Designing a minibinder for a Brevibacillus transcriptional regulator

A leucine on one of the target's helices is the landmark of this site, lying beside a loop and near strands that carry aromatic side chains. The target is a helix-turn-helix transcriptional regulator from Brevibacillus, possibly a single domain of it. All structures and binding outcomes here are computed, not measured.

Target sequence: MTFKVGRCRLFERLKIADMTQADLAEKIQMKRQQLSDYANNRNVMSLSNARSIAHALGCHIDDLYEWIEIPPSERNRNNNRSREE

Starting binder, 63 residues: SSEELRRALDRFGKAALPAYLGFRQILREAGPGPRDRRLRREAERGLEEIDAATRIVEAIEAQ

Structure prediction before any mutation:
């Protein structure tokens, strides 16, 4: 069973908590670039980091990502299987 | 080496988050039917395994 996270909601959750990205980085001792990578969907949080972030922001881990999707290609690969062969 | 172990634990943690969220989504969306009951049991087992593995990782990283 394979899952993919949707869009990261870190920017929205920072605003709700009235915190800057720098404030969060200092509070949980994480690099600001690491948080930026999460917020811009360049990297996915580890579960432990997601737990720490959610706790610091006063929200749930579930609130950090918009949705979970199984890629359509896992159920049916018709779009990927064919070249003009 | 402890560096190789740390990299492996980091890879685990990054893979664990999508699985965690996916299993929680299954539990939120699953209905009462027999197929959904099997998916619910699998999701519950998966969450238990992820939680146990994460506690081990956190204990190692705290040392």
């Amino acid at each position: 069973m394979t899952f993919k996270v949707g869009r990261c909601r870190l920017f929205e959750r920072l605003k709700i908590a009235d915190m800057t990205q720098a404030d969060l980085a200092e509070k949980i001792q994480m690099k600001r670039q690491q948080l930026s990578d999460y917020a811009n969907n360049r990297n996915v949080m580890s579960l432990s980091n997601a737990r720490s972030i959610a706790h610091a922001l006063g929200c749930h881990i579930d609130d950090l990502y918009e949705w979970i999707e199984i890629p359509p290609s896992e159920r049916n690969r018709n779009n990927n299987r064919s070249r003009e062969e | 080496s402890s560096e190789e172990l740390r990299r492996a634990l980091d890879r685990f943690g990054k893979a664990a988050l999508p699985a965690y969220l996916g299993f929680r989504q299954i539990l939120r969306e699953a209905g009462p039917g027999p197929r959904d009951r099997r998916l619910r049991r699998e999701a519950e087992r998966g969450l238990e395994e992820i939680d146990a593995a994460t506690r081990i990782v956190e204990a190692i990283e705290a040392q």

The binder begins with its first helix against target Leu47 and the neighbouring strands, while its second helix reaches target Ser48. Every mutation is in the binder, and each mutant is compared with the parent, the best design so far.

1. With p.Arg24Lys and p.Thr54Asn, would the complex be more or less stable? Prediction: more stable. On the second helix, Thr54 only grazes target Leu47 and Ser48, whereas Asn54 packs against Leu47 and hydrogen-bonds to Ser48. On the first, Lys24 gives up arginine's salt bridge to target Asp62, and binder Gln25 now meets target Ile70. The amide's new bond may outweigh the lost bridge, but neither mutation is tested alone. This mutant becomes the parent.

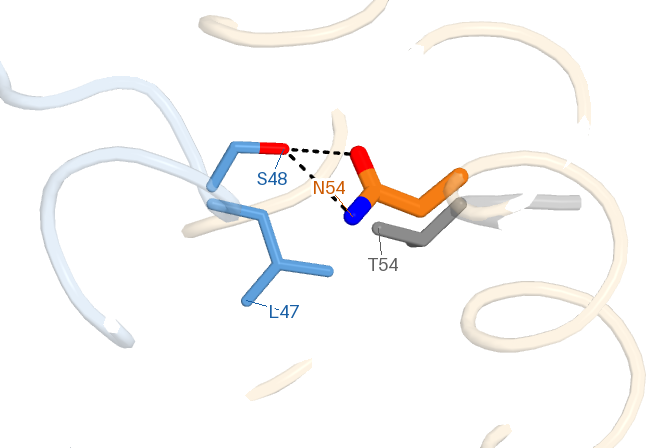
The p.Thr54Asn mutation near target Leu47 and Ser48, with the old side chain gray, the new one orange and target residues blue. The close-ups each come from a single predicted structure, whose polar contacts are dashed; the description keeps to bonds found in a majority of the models.

2. Does p.Gly33Glu improve binding? Prediction: no, it is roughly neutral. Neither residue makes lasting contact with the target from this binder loop, so the added charge presumably has little to act on. The parent stays.

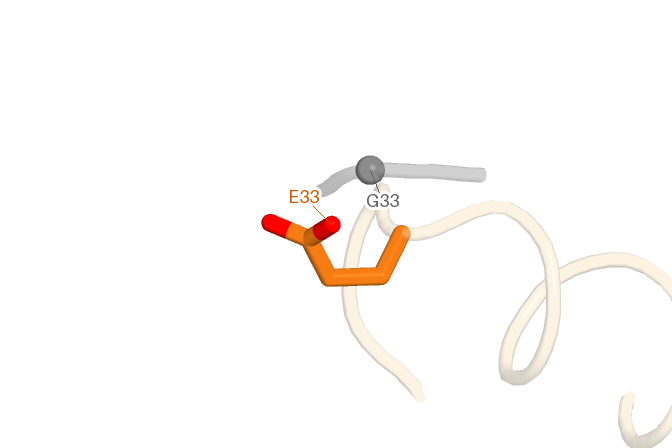
The p.Gly33Glu mutation, with no target residue close enough to draw.

3. Does the p.Gln25Arg mutant retain less affinity than the parent? Prediction: yes, it retains less. From the first helix, Gln25 lies against target Trp67 and Ile70, but arginine keeps only Trp67. A charged tip may suit this hydrophobic patch poorly. The mutation is dropped.

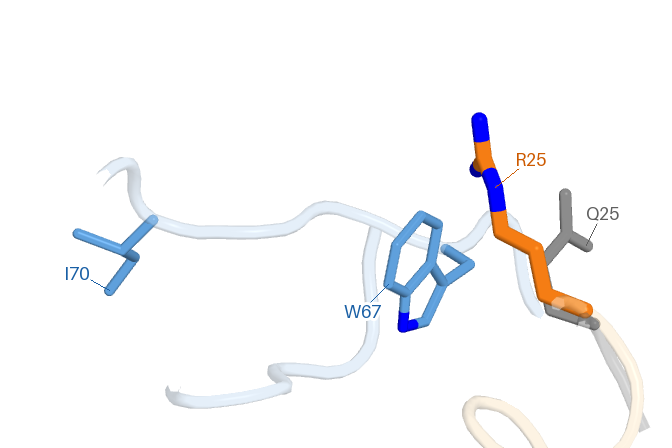
The p.Gln25Arg mutation beside target Trp67 and Ile70.

4. What is the expected outcome of p.Ile50Lys? Prediction: binding is likely much impaired. Ile50, on the second helix, merely brushes target Leu47, yet the mutant has no reliable bound pose. So light a contact hardly explains this; isoleucine may support the binder's own packing, which lysine could disturb. The parent stays.

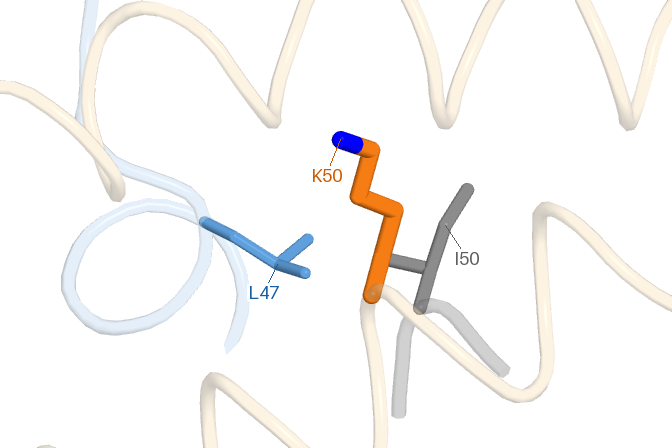
The p.Ile50Lys mutation near target Leu47.

5. Is binding diminished by p.Ile26Pro? Prediction: yes, greatly. Ile26 rests on target Phe3, a contact proline loses, and binder Gln25 shifts from target Ile70 to Phe3. Proline lacks a backbone NH and probably distorts the first helix as well. It is not kept.

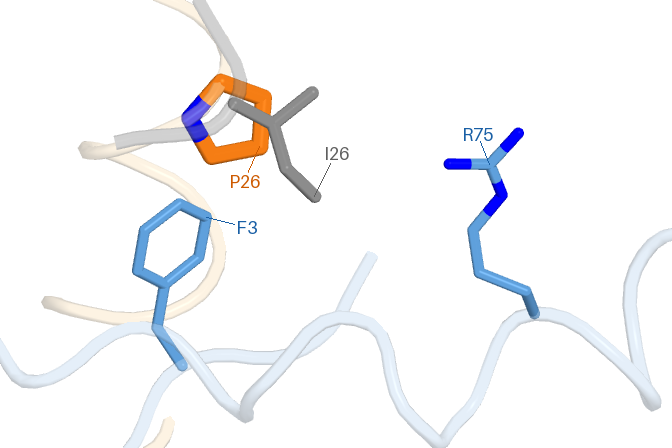
The p.Ile26Pro mutation with target Phe3 and Arg75.

6. After p.Gly13Arg, p.Leu21His, p.Lys24Ser and p.Arg28Ile, does binding go down? Prediction: yes, sharply. No dependable pose emerges. In the parent's first helix, Gly13 makes a backbone hydrogen bond with target Leu47, Leu21 sits against target Val5, Ile61, Asp62 and Tyr65, Lys24 grazes Asp62, and Arg28 forms a salt bridge with it. Crowding at 13, polarity at 21 and lost positive charge could each contribute. All are discarded.

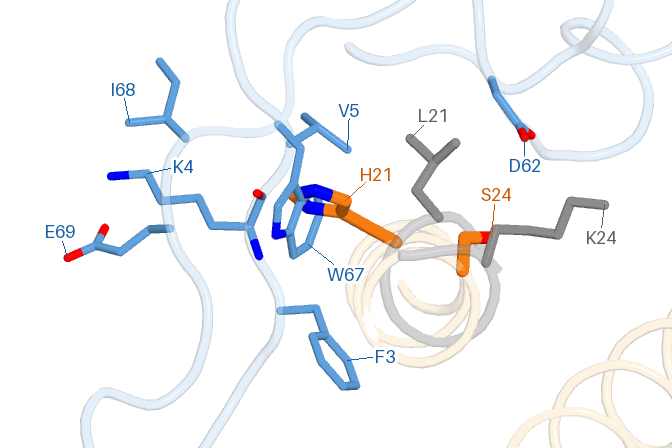
The p.Leu21His and p.Lys24Ser mutations laid onto the parent's pose, with target residues including Phe3, Val5, Asp62 and Trp67.

7. Would p.Ala16Leu, p.Gly22Ala, p.Gln25Met and p.Glu29Arg make the complex more or less stable? Prediction: more stable. Along the first helix, Leu16 keeps alanine's contact with target Leu47, and Ala22 packs on target Phe3, which glycine only skims. Met25 keeps target Trp67 and trades Ile70 for Phe3. Position 29 switches its salt bridge from target Arg75 to Glu69. Better nonpolar cover of the aromatic rings is a plausible reason, though the credit is shared. This mutant becomes the parent.

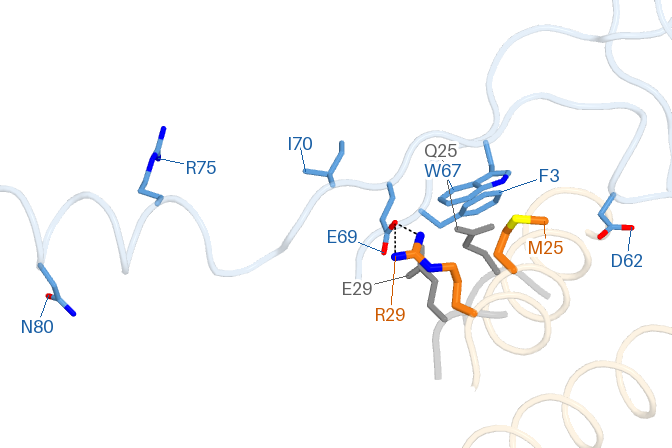
The p.Gln25Met and p.Glu29Arg mutations, with target residues including Phe3, Trp67, Glu69, Ile70 and Arg75.

8. Do p.Arg29Asn and p.Asp51Pro improve binding? Prediction: no, they make it far worse. Asn29 loses arginine's salt bridge to target Glu69. Pro51 loses aspartate's bridge to target Arg51 and only brushes Leu47. Proline may also bend the second helix, so the charges alone cannot be blamed. The parent stays.

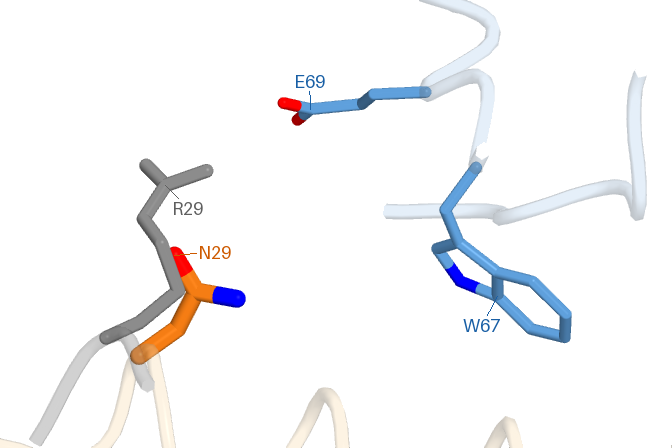
The p.Arg29Asn mutation near target Trp67 and Glu69.

9. With p.Ile50Val and p.Asn54His, is less affinity retained? Prediction: yes, much less. Val50 skims target Leu47 as isoleucine does. His54 keeps asparagine's contacts, adding packing on target Ser48 and a hydrogen bond to target Arg51, while binder Glu58 stops packing on Ser48. The contacts do not explain so large a drop; the ring may crowd its neighbours, or valine may underfill its space. Neither is kept.

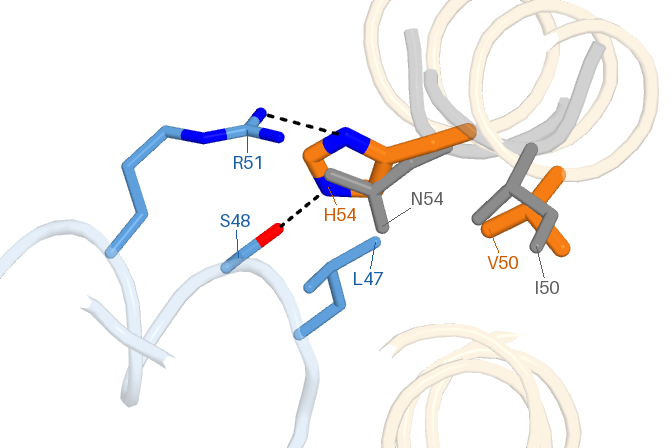
The p.Asn54His and p.Ile50Val mutations with target Leu47, Ser48 and Arg51.

10. What outcome is expected from p.Leu16Tyr? Prediction: binding is likely far weaker. Both side chains lie against target Leu47, so contacts alone give no explanation. Since alanine and leucine are both accommodated here, tyrosine's rigid ring may be too bulky. Leu16 stays.

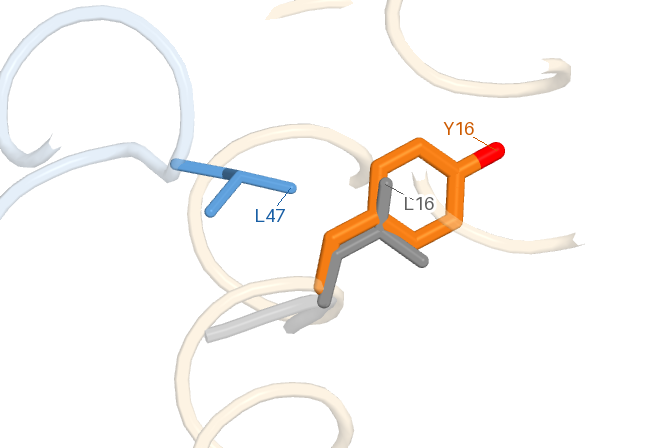
The p.Leu16Tyr mutation beside target Leu47.

11. Is binding diminished by p.Tyr20His and p.Ile50Trp? Prediction: yes, severely. The mutant finds no convincing pose. In the parent, Tyr20 on the first helix covers target Leu47 and Ile61, and Ile50 grazes Leu47. Histidine offers a smaller, more polar ring and tryptophan may not fit, but their effects cannot be separated. Both are dropped.

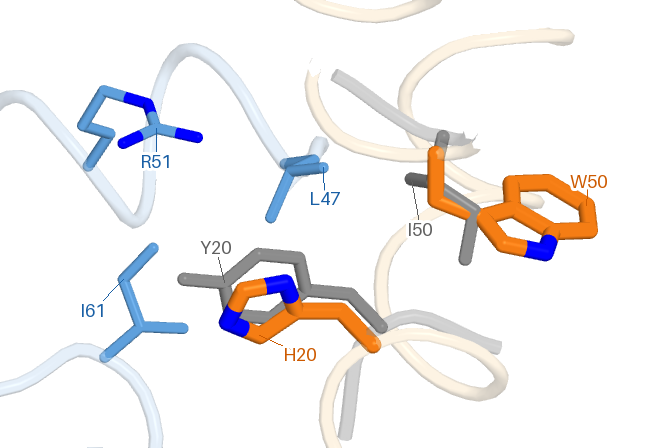
The p.Tyr20His and p.Ile50Trp mutations with target Leu47, Arg51 and Ile61.

12. Does binding go down after p.Tyr20Pro, p.Leu21Pro, p.Arg28Tyr and p.Asp51Ala? Prediction: yes, steeply. The bound pose is unreliable. Adjacent prolines probably break the first helix where Tyr20 and Leu21 cover target Leu47, Ile61, Tyr65 and nearby residues. The mutant also replaces Arg28, which rests on target Trp67 in this parent, and removes the charge that pairs binder Asp51 with target Arg51. The parent stays.

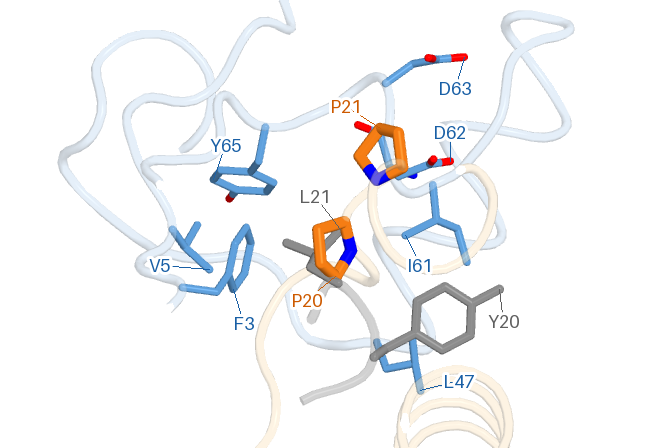
The p.Leu21Pro and p.Tyr20Pro mutations laid onto the parent's pose, with target residues including Val5, Leu47, Ile61 and Tyr65.

13. If p.Leu17Arg went into the binder, would the complex be more or less stable? Prediction: far less stable. From the first helix, Leu17 nestles among target Met45, Leu47, Ala50 and Tyr65, whereas the arginine mutant has no trustworthy pose. Burying a long, charged side chain in this hydrophobic pocket is probably costly. Leu17 stays.

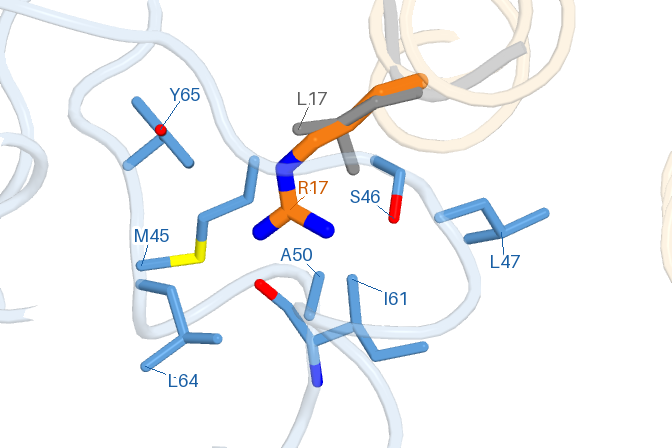
The p.Leu17Arg mutation laid onto the parent's pose, with target residues including Met45, Leu47, Ala50 and Tyr65.

14. Do p.Gly13Glu, p.Lys24Arg, p.Met25Glu and p.Arg37Glu improve binding? Prediction: no, it becomes much worse. Glu13 loses glycine's backbone bond to target Leu47, only grazing it and Ser46. Glu25 keeps methionine's contacts but sets a charge against target Phe3 and Trp67. Arg24 regains the salt bridge to target Asp62, position 37 stays out of contact, and binder Glu58 no longer packs on target Ser48. Positions 13 and 25 are the likeliest causes, though neither is isolated. None is kept.

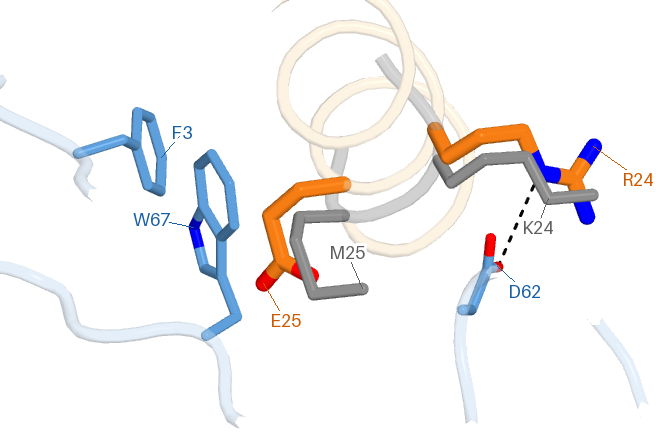
The p.Met25Glu and p.Lys24Arg mutations with target Phe3, Asp62 and Trp67.

15. Does the p.Tyr20Phe mutant retain less affinity? Prediction: no, about the same. Phenylalanine covers target Leu47 and Ile61 just as tyrosine does, suggesting that the ring does the work and the hydroxyl adds little. The parent keeps Tyr20.

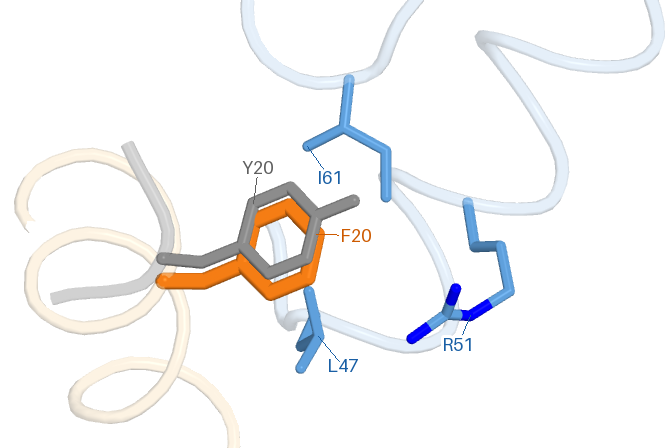
The p.Tyr20Phe mutation with target Leu47, Arg51 and Ile61.

16. What is the expected outcome of p.Pro18Arg? Prediction: binding is likely improved. Pro18 packs on target Val5, while arginine only brushes Val5 and Phe3, and binder Lys14 stops packing on target Ser46. These contacts do not account for the gain; removing a proline from within the first helix may steady it. This mutant becomes the parent.

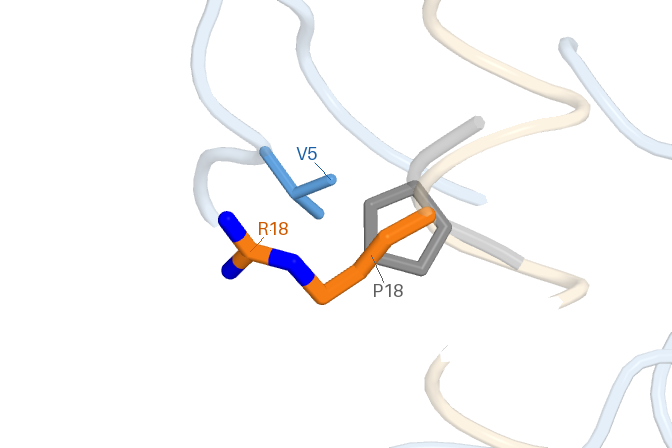
The p.Pro18Arg mutation near target Val5.

17. Is binding diminished by p.Lys14Arg and p.Leu17Ile? Prediction: yes, greatly. Arg14 stays against target Val44 but loses lysine's hydrogen bond to Asn43 in the same loop. Ile17 touches the same pocket residues as leucine, though its branching near the backbone may fit them less well. Binder Leu21 gains target Trp67, while Ala22 loses target Phe3. Either mutation could be responsible, and both are dropped.

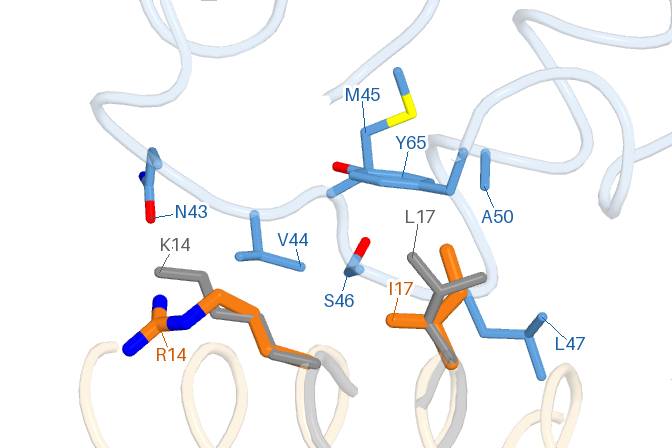
The p.Leu17Ile and p.Lys14Arg mutations, with target residues including Asn43, Val44, Met45, Leu47 and Tyr65.

The best design overall is mutant 16, carrying p.Ala16Leu, p.Pro18Arg, p.Gly22Ala, p.Arg24Lys, p.Gln25Met, p.Glu29Arg and p.Thr54Asn. It is predicted to bind far better than the starting design, with a confidently modelled interface.

Final binder: SSEELRRALDRFGKALLRAYLAFKMILRRAGPGPRDRRLRREAERGLEEIDAANRIVEAIEAQ

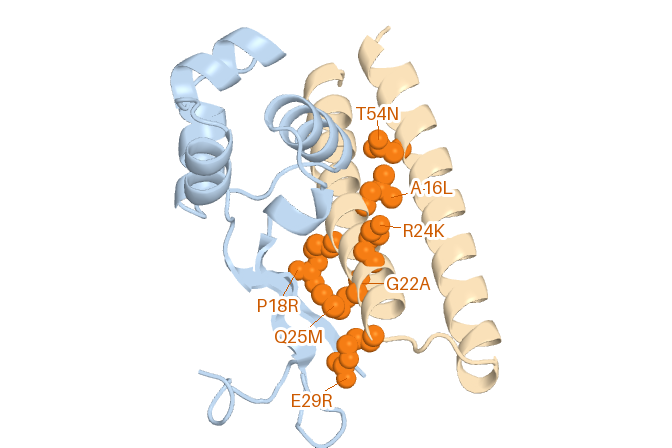
The whole final complex, with the target pale blue, the binder pale orange and side chains that differ from the start as orange spheres.

For this target, the predictions favor an unbroken first helix with a hydrophobic face. Binder Leu17 fills the pocket of target Met45, Leu47, Ala50 and Tyr65. Around target Leu47, they favor glycine at 13 for the close backbone bond, leucine at 16, tyrosine or phenylalanine at 20, and isoleucine at 50. Binder Leu21 covers target Val5 and Tyr65, while nonpolar Ala22 and Met25 meet Phe3, with Met25 also reaching Trp67.

Around this core, the favored design places polar partners: binder Lys14 with target Asn43, Arg28 with Asp62, Arg29 with Glu69, Asp51 with Arg51, and Asn54 and Glu58 with Ser48. These pairings are not tested singly, so their individual worth is uncertain. The predictions argue against helical prolines, charge at binder positions 17, 25 and 50, tyrosine at 16 and, less certainly, larger residues at 13.